# Side-chain chemistry of a minibinder against methylmalonyl-CoA epimerase

The site considered here on methylmalonyl-CoA epimerase poses a problem of mixed chemistry. Built from loops and short stretches of strand, it sets acidic side chains and exposed backbone among prolines and other nonpolar groups. A binder must cover the nonpolar surface while replacing the hydrogen bonds that polar groups would otherwise make with water. All structures and binding outcomes below are computed, and none has been measured.

Target sequence: MAPTQPNASSTANTATFLGNPMEICLVTRDYKRTISGLHALGVGPWRCYTFSPANTTNQTYRGQSSAFTLRVCFAELSPTMVYEVIQPVSGPNIFQEYLDAHGEGVHHIAYDMNGIPFEERVKKFEERGFVMSQGGSWMGKNHFAFFETEERTGTCFETYEFPADWDYPEPEEWFPQAP

Starting binder, 70 residues: PELNYAASDSPMEIRAKMKAFFRAVVAELEREGFEVTEDVRREIYYRLFLKLRAGETSVSFEDFLREVQQ

Backbone model:
Amino acid sequence: MAPTQPNASSTANTATFLGNPMEICLVTRDYKRTISGLHALGVGPWRCYTFSPANTTNQTYRGQSSAFTLRVCFAELSPTMVYEVIQPVSGPNIFQEYLDAHGEGVHHIAYDMNGIPFEERVKKFEERGFVMSQGGSWMGKNHFAFFETEERTGTCFETYEFPADWDYPEPEEWFPQAP
Amino acid sequence: PELNYAASDSPMEIRAKMKAFFRAVVAELEREGFEVTEDVRREIYYRLFLKLRAGETSVSFEDFLREVQQ
């Protein structure tokens, strides 16, 4: 007798559309100053990467193909929450929009949408009237999507997915140093 | 392999332990002949994530295997 296979629908939080928050992101003009300041408050160590057309596929911005480059830094705030710092470098992107309109600040919060398949997440936001503002696939494996939620909710919402057994590539930089 | 988080573990160390446990669970299911699709992998990992978020400091390998095979 074959045992019952688990499935994604049996663990989904059907009472909450967004699922669990997993990231808070600051956008900055100077990532080094910002991660230094956060490190002084006990947030770190930081993994720093460049997301660019060379390693991030299927880049879109406001419904059009894009070629953005971002400096992206991560630290574990807790075992279940990531603090992110993004400095836009070049190309059309929503982080530069934010800087131009508001200066530095909290840009978005990411939610896991109860772990449902990534394509379903995008579809479910769109069915609720929230179009994707930006997207891409870092290393071809980290799929991310940002949605036009700011006007009606006060902030940008993101969802992203890594493969379950994902190993982060070696960072271009650790700050203050590798652990 | 048991999953145990020490009070001194950093967030990064905790995540590394959880990932190693996840991989051990998947390997055992495959050895027992279960099909472990990407959807099944996602489900297993998310269950471990929810346990971590709930503050559980240990997960029994055999108990968890039984849980995910329901």
């Amino acid at each position: 007798m074959a045992p019952t296979q688990p499935n994604a629908s049996s663990t989904a939080n059907t009472a909450t559309f967004l699922g669990n928050p997993m990231e808070i992101c600051l956008v900055t003009r100077d990532y080094k100053r910002t991660i230094s300041g956060l490190h002084a408050l006990g947030v770190g160590p930081w993994r720093c990467y460049t997301f660019s057309p060379a390693n991030t596929t299927n880049q879109t911005y406001r419904g059009q193909s894009s070629a953005f480059t971002l400096r992206v830094c991560f630290a574990e705030l807790s075992p279940t929450m990531v603090y992110e710092v993004i400095q836009p470098v070049s190309g059309p992107n929503i982080f530069q929009e934010y800087l131009d309109a508001h200066g530095e600040g909290v840009h978005h919060i990411a939610y896991d949408m109860n772990g449902i398949p990534f394509e379903e997440r995008v579809k479910k936001f769109e069915e609720r009237g929230f179009v994707m503002s930006q997207g891409g696939s870092w290393m071809g494996k980290n799929h991310f999507a940002f949605f036009e939620t700011e006007e009606r909710t006060g902030t940008c919402f993101e969802t992203y997915e890594f493969p379950a057994d994902w190993d982060y590539p070696e960072p271009e930089e650790w700050f203050p140093q590798a652990p | 392999p048991e999953l145990n988080y020490a009070a001194s573990d950093s967030p990064m160390e905790i995540r590394a332990k959880m990932k190693a446990f996840f991989r051990a669970v998947v390997a055992e299911l495959e050895r027992e002949g279960f099909e472990v699709t990407e959807d099944v992998r996602r489900e297993i990992y998310y269950r471990l994530f929810l346990k971590l978020r709930a503050g559980e400091t240990s997960v029994s390998f055999e108990d968890f295997l039984r849980e995910v095979q329901q």

Helix 1 of the binder runs from the target's Glu76–Thr80 segment to its acidic Ala164–Asp167 loop. Helix 2 adjoins both and also reaches target Asn20, Asp112 and Glu161. Each variant carries substitutions in the binder and is compared with the template, the best design up to that point.

## The acidic loop and the Pro79 patch

The substitution p.Arg23Lys is expected to lower affinity for the target. In helix 1, Arg23 forms a salt bridge with target Asp167 and a hydrogen bond to the backbone of Asp165. Lysine keeps the bridge but loses the hydrogen bond, which suggests that the broad guanidinium group serves this loop better than a single amine. The starting design remains the template.

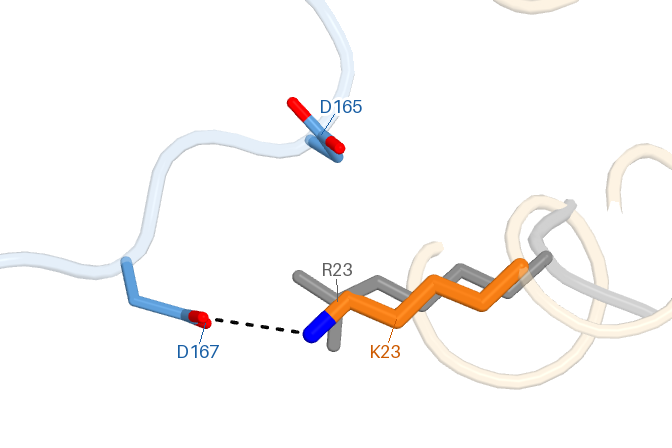
Close-up of p.Arg23Lys beside target Asp165 and Asp167, with the old side chain gray, the new one orange and target residues blue. Each close-up shows one of several predicted models, with close polar atoms joined by dashes; the text follows the consensus of the predictions, so the two can differ.

The predicted effect of p.Arg41Leu + p.Arg42Tyr + p.Gln69Thr on binding is detrimental. Arg41 and Arg42, in helix 2, pair with target Asp165 and Glu161 respectively, while Gln69 in helix 3 has no lasting contact. The variant cannot be placed reliably on the target. Removing positive charge opposite carboxylates is a plausible cause, but the substitutions cannot be judged separately.

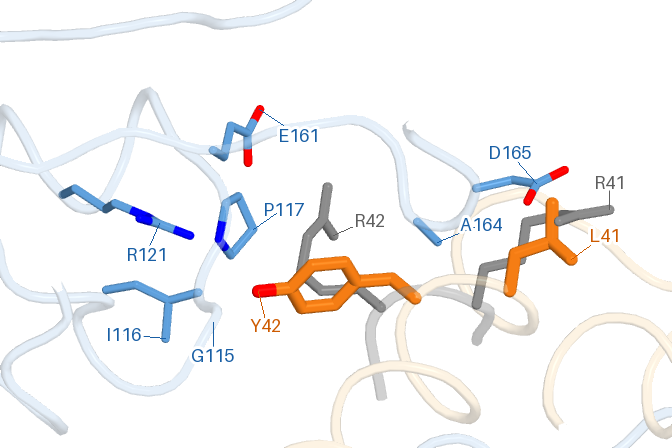
Close-up of p.Arg41Leu and p.Arg42Tyr with target residues including Glu161, Ala164 and Asp165.

With p.Glu43Leu + p.Phe49Leu + p.Leu52Asp, predicted binding suffers severely. On the template's helix 2, Phe49 rests on target Thr80, Leu52 covers Pro79 and Thr80, and Glu43 has no regular partner. No dependable pose emerges for the variant. An aspartate would be costly to bury against proline, although the smaller side chain at position 49 may also contribute.

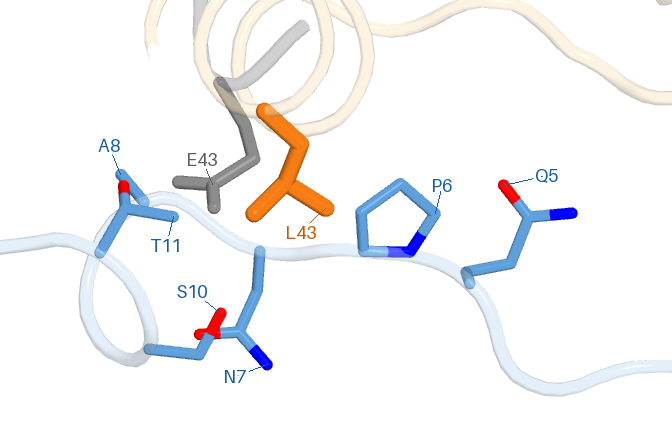
Close-up of p.Glu43Leu near target Gln5, Pro6 and Asn7, with the variant laid onto the template's pose.

Against the target, p.Met12Trp + p.Arg15Lys + p.Leu52Val makes for a better binder in the prediction. In helix 1, Met12 lies against target Pro45, Glu76, Trp174 and Pro179, whereas tryptophan keeps only Pro179. Lys15 gives up arginine's hydrogen bond to the backbone of target Pro79 but packs against Pro79 and Glu76, and Val52 preserves the contacts of leucine.

The pose shifts, bringing binder Pro11 against target Leu77 and letting binder Glu38 hydrogen-bond to the backbone of target Ala164. The gain may come from this reseating, and no single substitution can claim it. This variant becomes the template.

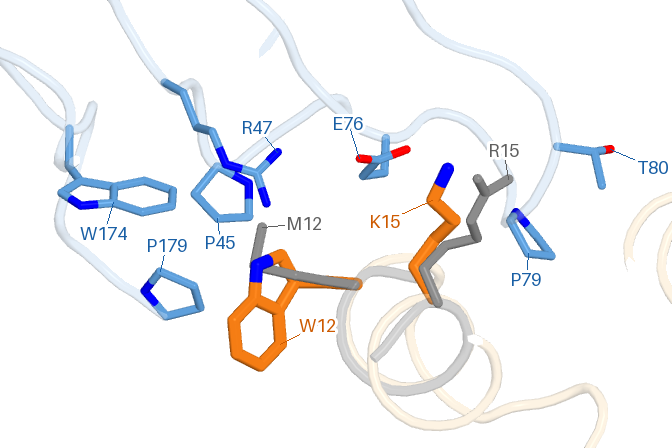
Close-up of p.Met12Trp and p.Arg15Lys with target residues including Pro45, Glu76, Pro79, Trp174 and Pro179.

The substitution p.Arg23Ile is expected to lower affinity sharply. The salt bridge to target Asp167 disappears, and isoleucine finds no partner. Binder Trp12 and Lys19 pick up contacts, but the recently acquired ones of Pro11 and Glu38 are lost. Together with the lysine result, this suggests that position 23 needs length and positive charge, best supplied by arginine.

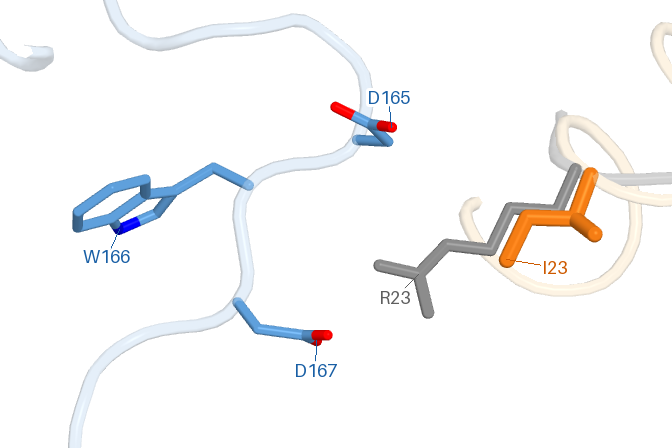
Close-up of p.Arg23Ile beside target Asp165, Trp166 and Asp167.

The modelled effect of p.Lys19Gly + p.Arg47Met + p.Phe49His is strongly detrimental. Lys19, a turn along helix 1 from Arg23, pairs with target Asp167 and hydrogen-bonds to the backbone of Trp166. Binder Phe49 covers target Thr80, while binder Arg47 has no stable contact. The variant's placement is uncertain. Glycine removes the charge and tends to weaken helices, and histidine is more polar than phenylalanine, so either could be responsible.

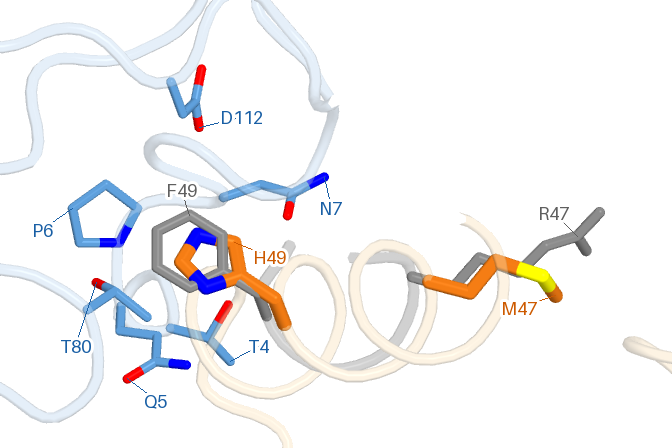
Close-up of p.Arg47Met and p.Phe49His with target residues including Pro6, Thr80 and Asp112.

## The Asp112 loop and the flanking contacts

On the matter of p.Tyr46Val, predicted binding suffers greatly. Tyr46 projects from helix 2 to hydrogen-bond with target Asn20 and Asp112 and to lie against Asp112, Asn114 and Gly115. Valine maintains none of this, probably because it is too short to span the gap. As a lone substitution, it ties the loss to this position, though it does not separate the value of the ring from that of the hydroxyl.

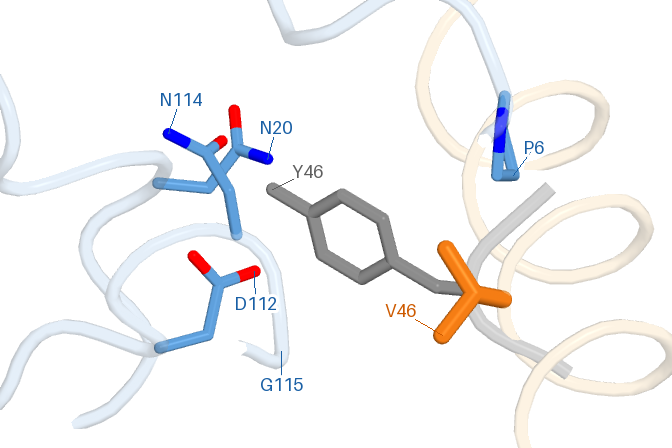
Close-up of p.Tyr46Val with target Pro6, Asn20, Asp112, Asn114 and Gly115.

The combination p.Met18Tyr + p.Glu35Tyr + p.Tyr45Trp makes for a worse binder in the model. Met18 in helix 1 only grazes target Pro79, whereas tyrosine packs against it and hydrogen-bonds to its backbone. In helix 2, Trp45 turns a marginal contact with target Ala164 into packing on Ala164 and Asp165. Position 35, in a binder loop, stays unengaged. Binder Lys19 gains contact with target Asp165, but binder Glu38 loses its hydrogen bond, so the added bulk may disturb the fit.

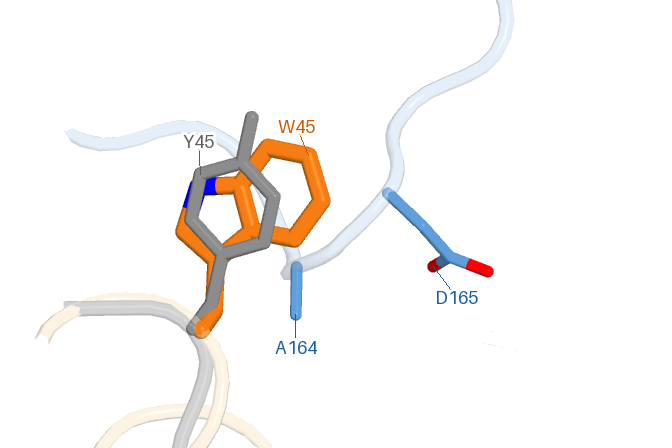
Close-up of p.Tyr45Trp beside target Ala164 and Asp165.

The substitution p.Ile14Trp is expected to lower affinity. Both side chains reach from helix 1 to target Pro79, so the larger ring gains no new partner. Farther away, binder Tyr46 trades its hydrogen bond with target Asp112 for one with Asn114, and binder Phe49 meets target Asn20. The indole may unsettle the neighbouring packing, but the contacts give no firm explanation.

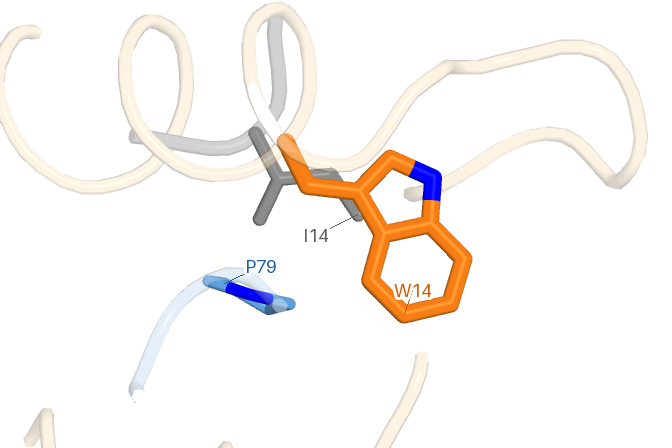
Close-up of p.Ile14Trp beside target Pro79.

The effect of p.Pro11Tyr + p.Glu38Leu + p.Tyr46Ser on predicted binding is highly detrimental. Pro11, in helix 1, fits against target Glu76, Leu77 and Ser78, and Glu38 and Tyr46 hold helix 2 to the target's Ala164 and Asp112 loops. No trustworthy pose is found for the variant. Shortening residue 46 could suffice, as the valine result implies, so little is learned about the other positions.

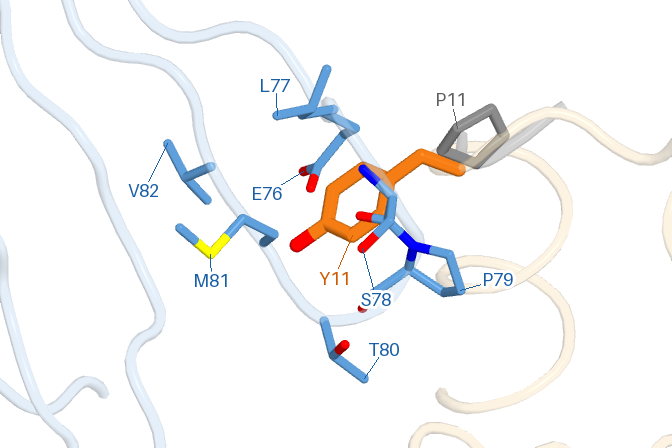
Close-up of p.Pro11Tyr along target Glu76 to Val82, with the variant laid onto the template's pose.

With p.Trp12Leu + p.Ile14Gln + p.Lys15Arg, predicted binding is essentially unaffected. Leu12 keeps target Pro179 and adds Pro45, while Gln14 lies on target Pro79 as isoleucine does. Arg15 retains lysine's packing and adds a salt bridge to target Glu76 and a hydrogen bond to the Pro79 backbone. Binder Tyr5 also reaches that proline. This end of helix 1 appears tolerant, although gains and losses could be cancelling. The template is retained.

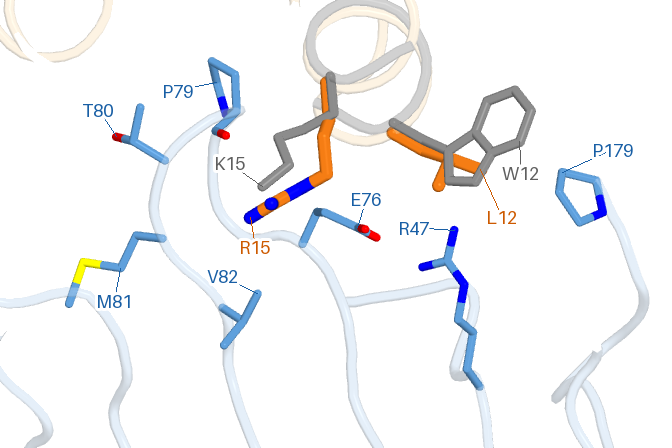
Close-up of p.Trp12Leu and p.Lys15Arg with target residues including Glu76, Pro79 and Pro179.

## Helix 2 and its neighbours across the interface

Against the target, p.Arg41Lys makes for a better predicted binder. In the current template, Arg41 has lost its original salt bridge and merely brushes target Ala164 and Asp165. Lysine keeps the positive charge and only just reaches Ala164. These slight contacts do not explain the improvement. The substitution is carried into the template.

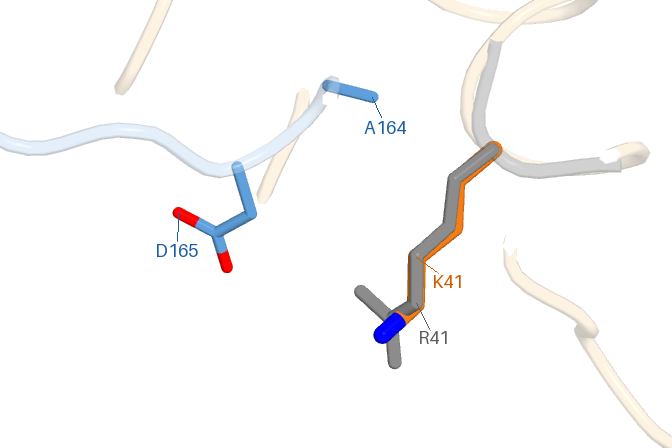
Close-up of p.Arg41Lys beside target Ala164 and Asp165.

The combination p.Lys19Ile + p.Glu43Arg + p.Tyr46Phe is expected to lower affinity greatly, and the variant has no well-defined pose. Isoleucine cannot reproduce the bonds of Lys19 to target Trp166 and Asp167. Phenylalanine lacks the hydroxyl that Tyr46 offers to target Asn20 and Asp112, and the charge is reversed at binder position 43, which now lies against target Pro6. Polar contacts are thus removed from both helices at once, and their individual costs are unknown.

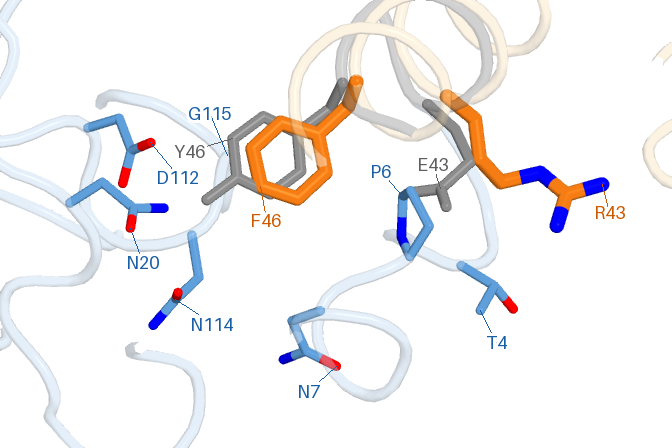
Close-up of p.Glu43Arg and p.Tyr46Phe with target residues including Pro6, Asn20, Asp112 and Asn114.

The computed effect of p.Ile14Met + p.Phe22Arg + p.Phe49Ile is strongly detrimental. Met14 and Ile49 still touch target Pro79 and Thr80 respectively. In helix 1, however, the packing of Phe22 on target Ala164 and Asp165 gives way to a hydrogen bond from arginine to the Ala164 backbone. Binder Met18 gains contact with target Pro79, but Arg23 no longer packs on target Asp165 and Tyr46 loses its hydrogen bonds. The aromatic rings may help to position these neighbours.

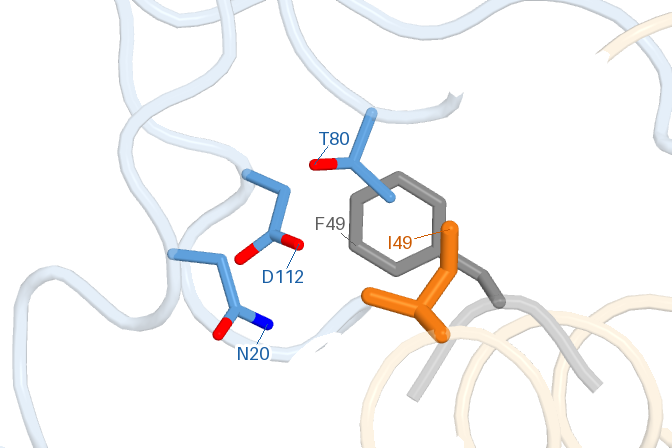
Close-up of p.Phe49Ile with target Asn20, Thr80 and Asp112.

With p.Tyr45Asn + p.Leu50Gln + p.Arg66Ala, predicted binding improves. Leu50, in helix 2, scarcely reaches target Thr11 and Asn20, whereas the glutamine amide hydrogen-bonds to Asn20. Position 45 remains marginal at target Ala164, and position 66, in helix 3, remains unengaged.

The pose shifts, so that binder Arg53 pairs with target Asp112 and binder Arg42 packs against target Glu161. Binder Tyr46 leaves Asp112 and loses its hydrogen bond to Asn20, so those interactions appear replaceable. Gln50 is a plausible source of the gain but is never tested alone. All three substitutions enter the template.

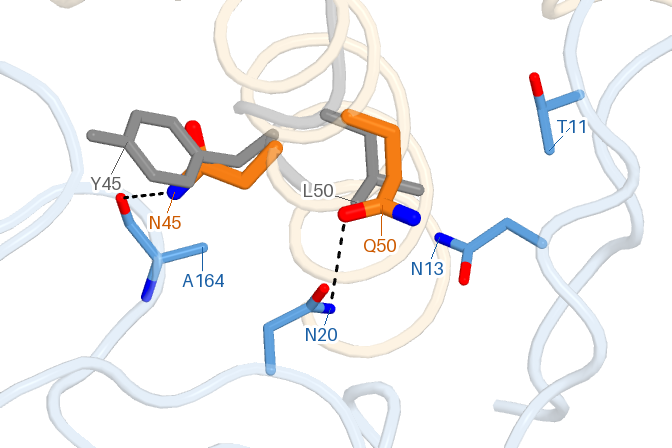
Close-up of p.Tyr45Asn and p.Leu50Gln with target Thr11, Asn13, Asn20 and Ala164.

The combination p.Glu38Asp + p.Phe49Ile + p.Arg53Met makes for a worse binder in the prediction. The shorter Asp38 loses the hydrogen bond to the backbone of target Ala164, and Ile49 hardly reaches target Thr80. Met53 keeps arginine's packing on target Asn20 and Thr80 but cannot pair with Asp112. New contacts from binder Asn45 to target Ala164 and from binder Tyr46 to target Asn114 apparently fail to compensate.

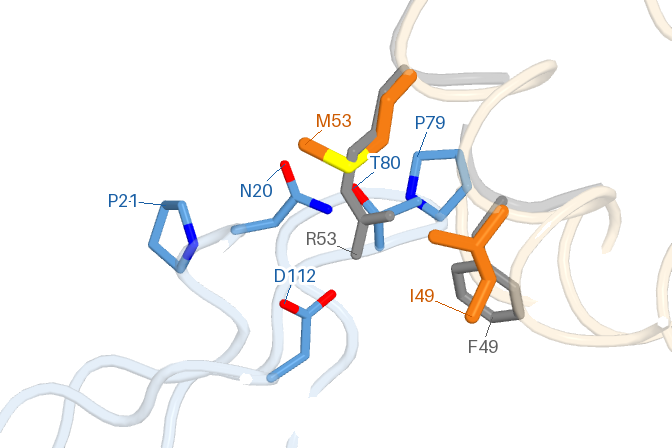
Close-up of p.Phe49Ile and p.Arg53Met with target Asn20, Pro21, Pro79, Thr80 and Asp112.

The combination p.Pro11Leu + p.Lys15Met + p.Arg42Met is expected to lower affinity markedly. Leu11 exchanges target Leu77 for Pro79. Met15 still touches target Glu76 but loses Pro79 and the salt bridge that Lys15 makes to Glu76 in this template. Met42 abandons target Met1 and the salt bridge to Glu161 for packing on Ala164. The pose shifts and binder Tyr46 hydrogen-bonds to target Asn114, but the unpaired carboxylates probably cost more. The template stands.

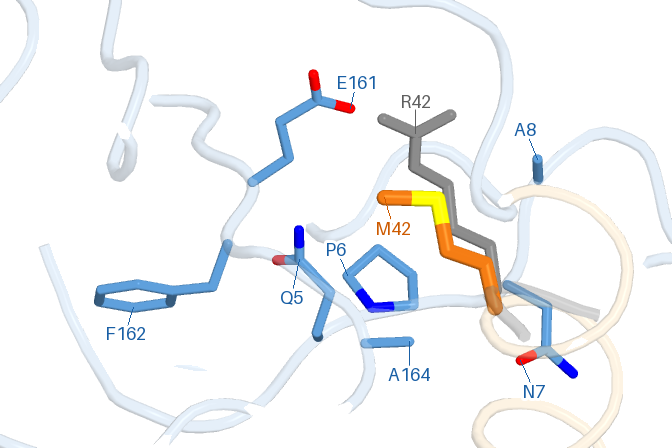
Close-up of p.Arg42Met with target residues including Glu161, Phe162 and Ala164.

## The interface as a whole

The best design carries p.Met12Trp + p.Arg15Lys + p.Arg41Lys + p.Tyr45Asn + p.Leu50Gln + p.Leu52Val + p.Arg66Ala. It is predicted to bind far better than the starting design, and its interface is modelled with confidence.

Final binder: PELNYAASDSPWEIKAKMKAFFRAVVAELEREGFEVTEDVKREINYRLFQKVRAGETSVSFEDFLAEVQQ

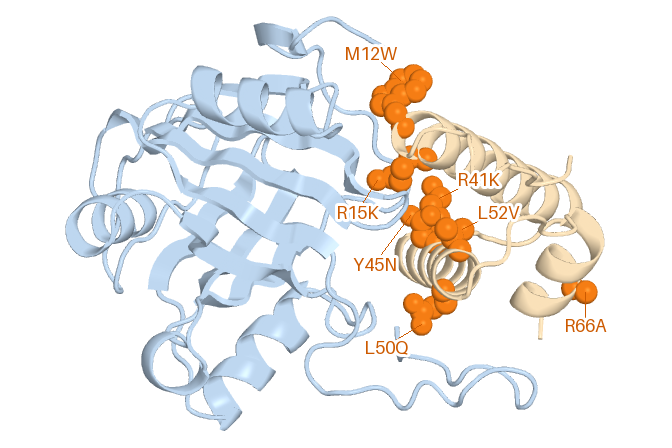
The final complex, with the target pale blue, the binder pale orange and side chains that differ from the start as orange spheres.

The predictions favor long, basic side chains opposite the target's carboxylates, with a large aromatic residue beside its Asn114 and Gly115. The clearest evidence, from single substitutions, supports binder Arg23 at target Asp165 and Asp167, and binder Tyr46. Combined substitutions support lysine or arginine at binder position 15 for target Glu76, Lys19 for Asp167, Arg42 for Glu161 and Arg53 for Asp112. With the same caution, they favor binder Phe22 over the acidic loop, Phe49 on target Thr80, Glu38 at the Ala164 backbone and Gln50 at Asn20.

Around the target's Glu76–Thr80 segment, the models favor compact binder residues such as Pro11, Ile14 and Val52, with some latitude at positions 12 and 14. At the interface edge, they prefer lysine to arginine at binder position 41. They argue against stripping charge from the salt-bridging positions, shortening residue 46, placing an acid against target Pro79, and adding aromatic bulk merely to gain contact.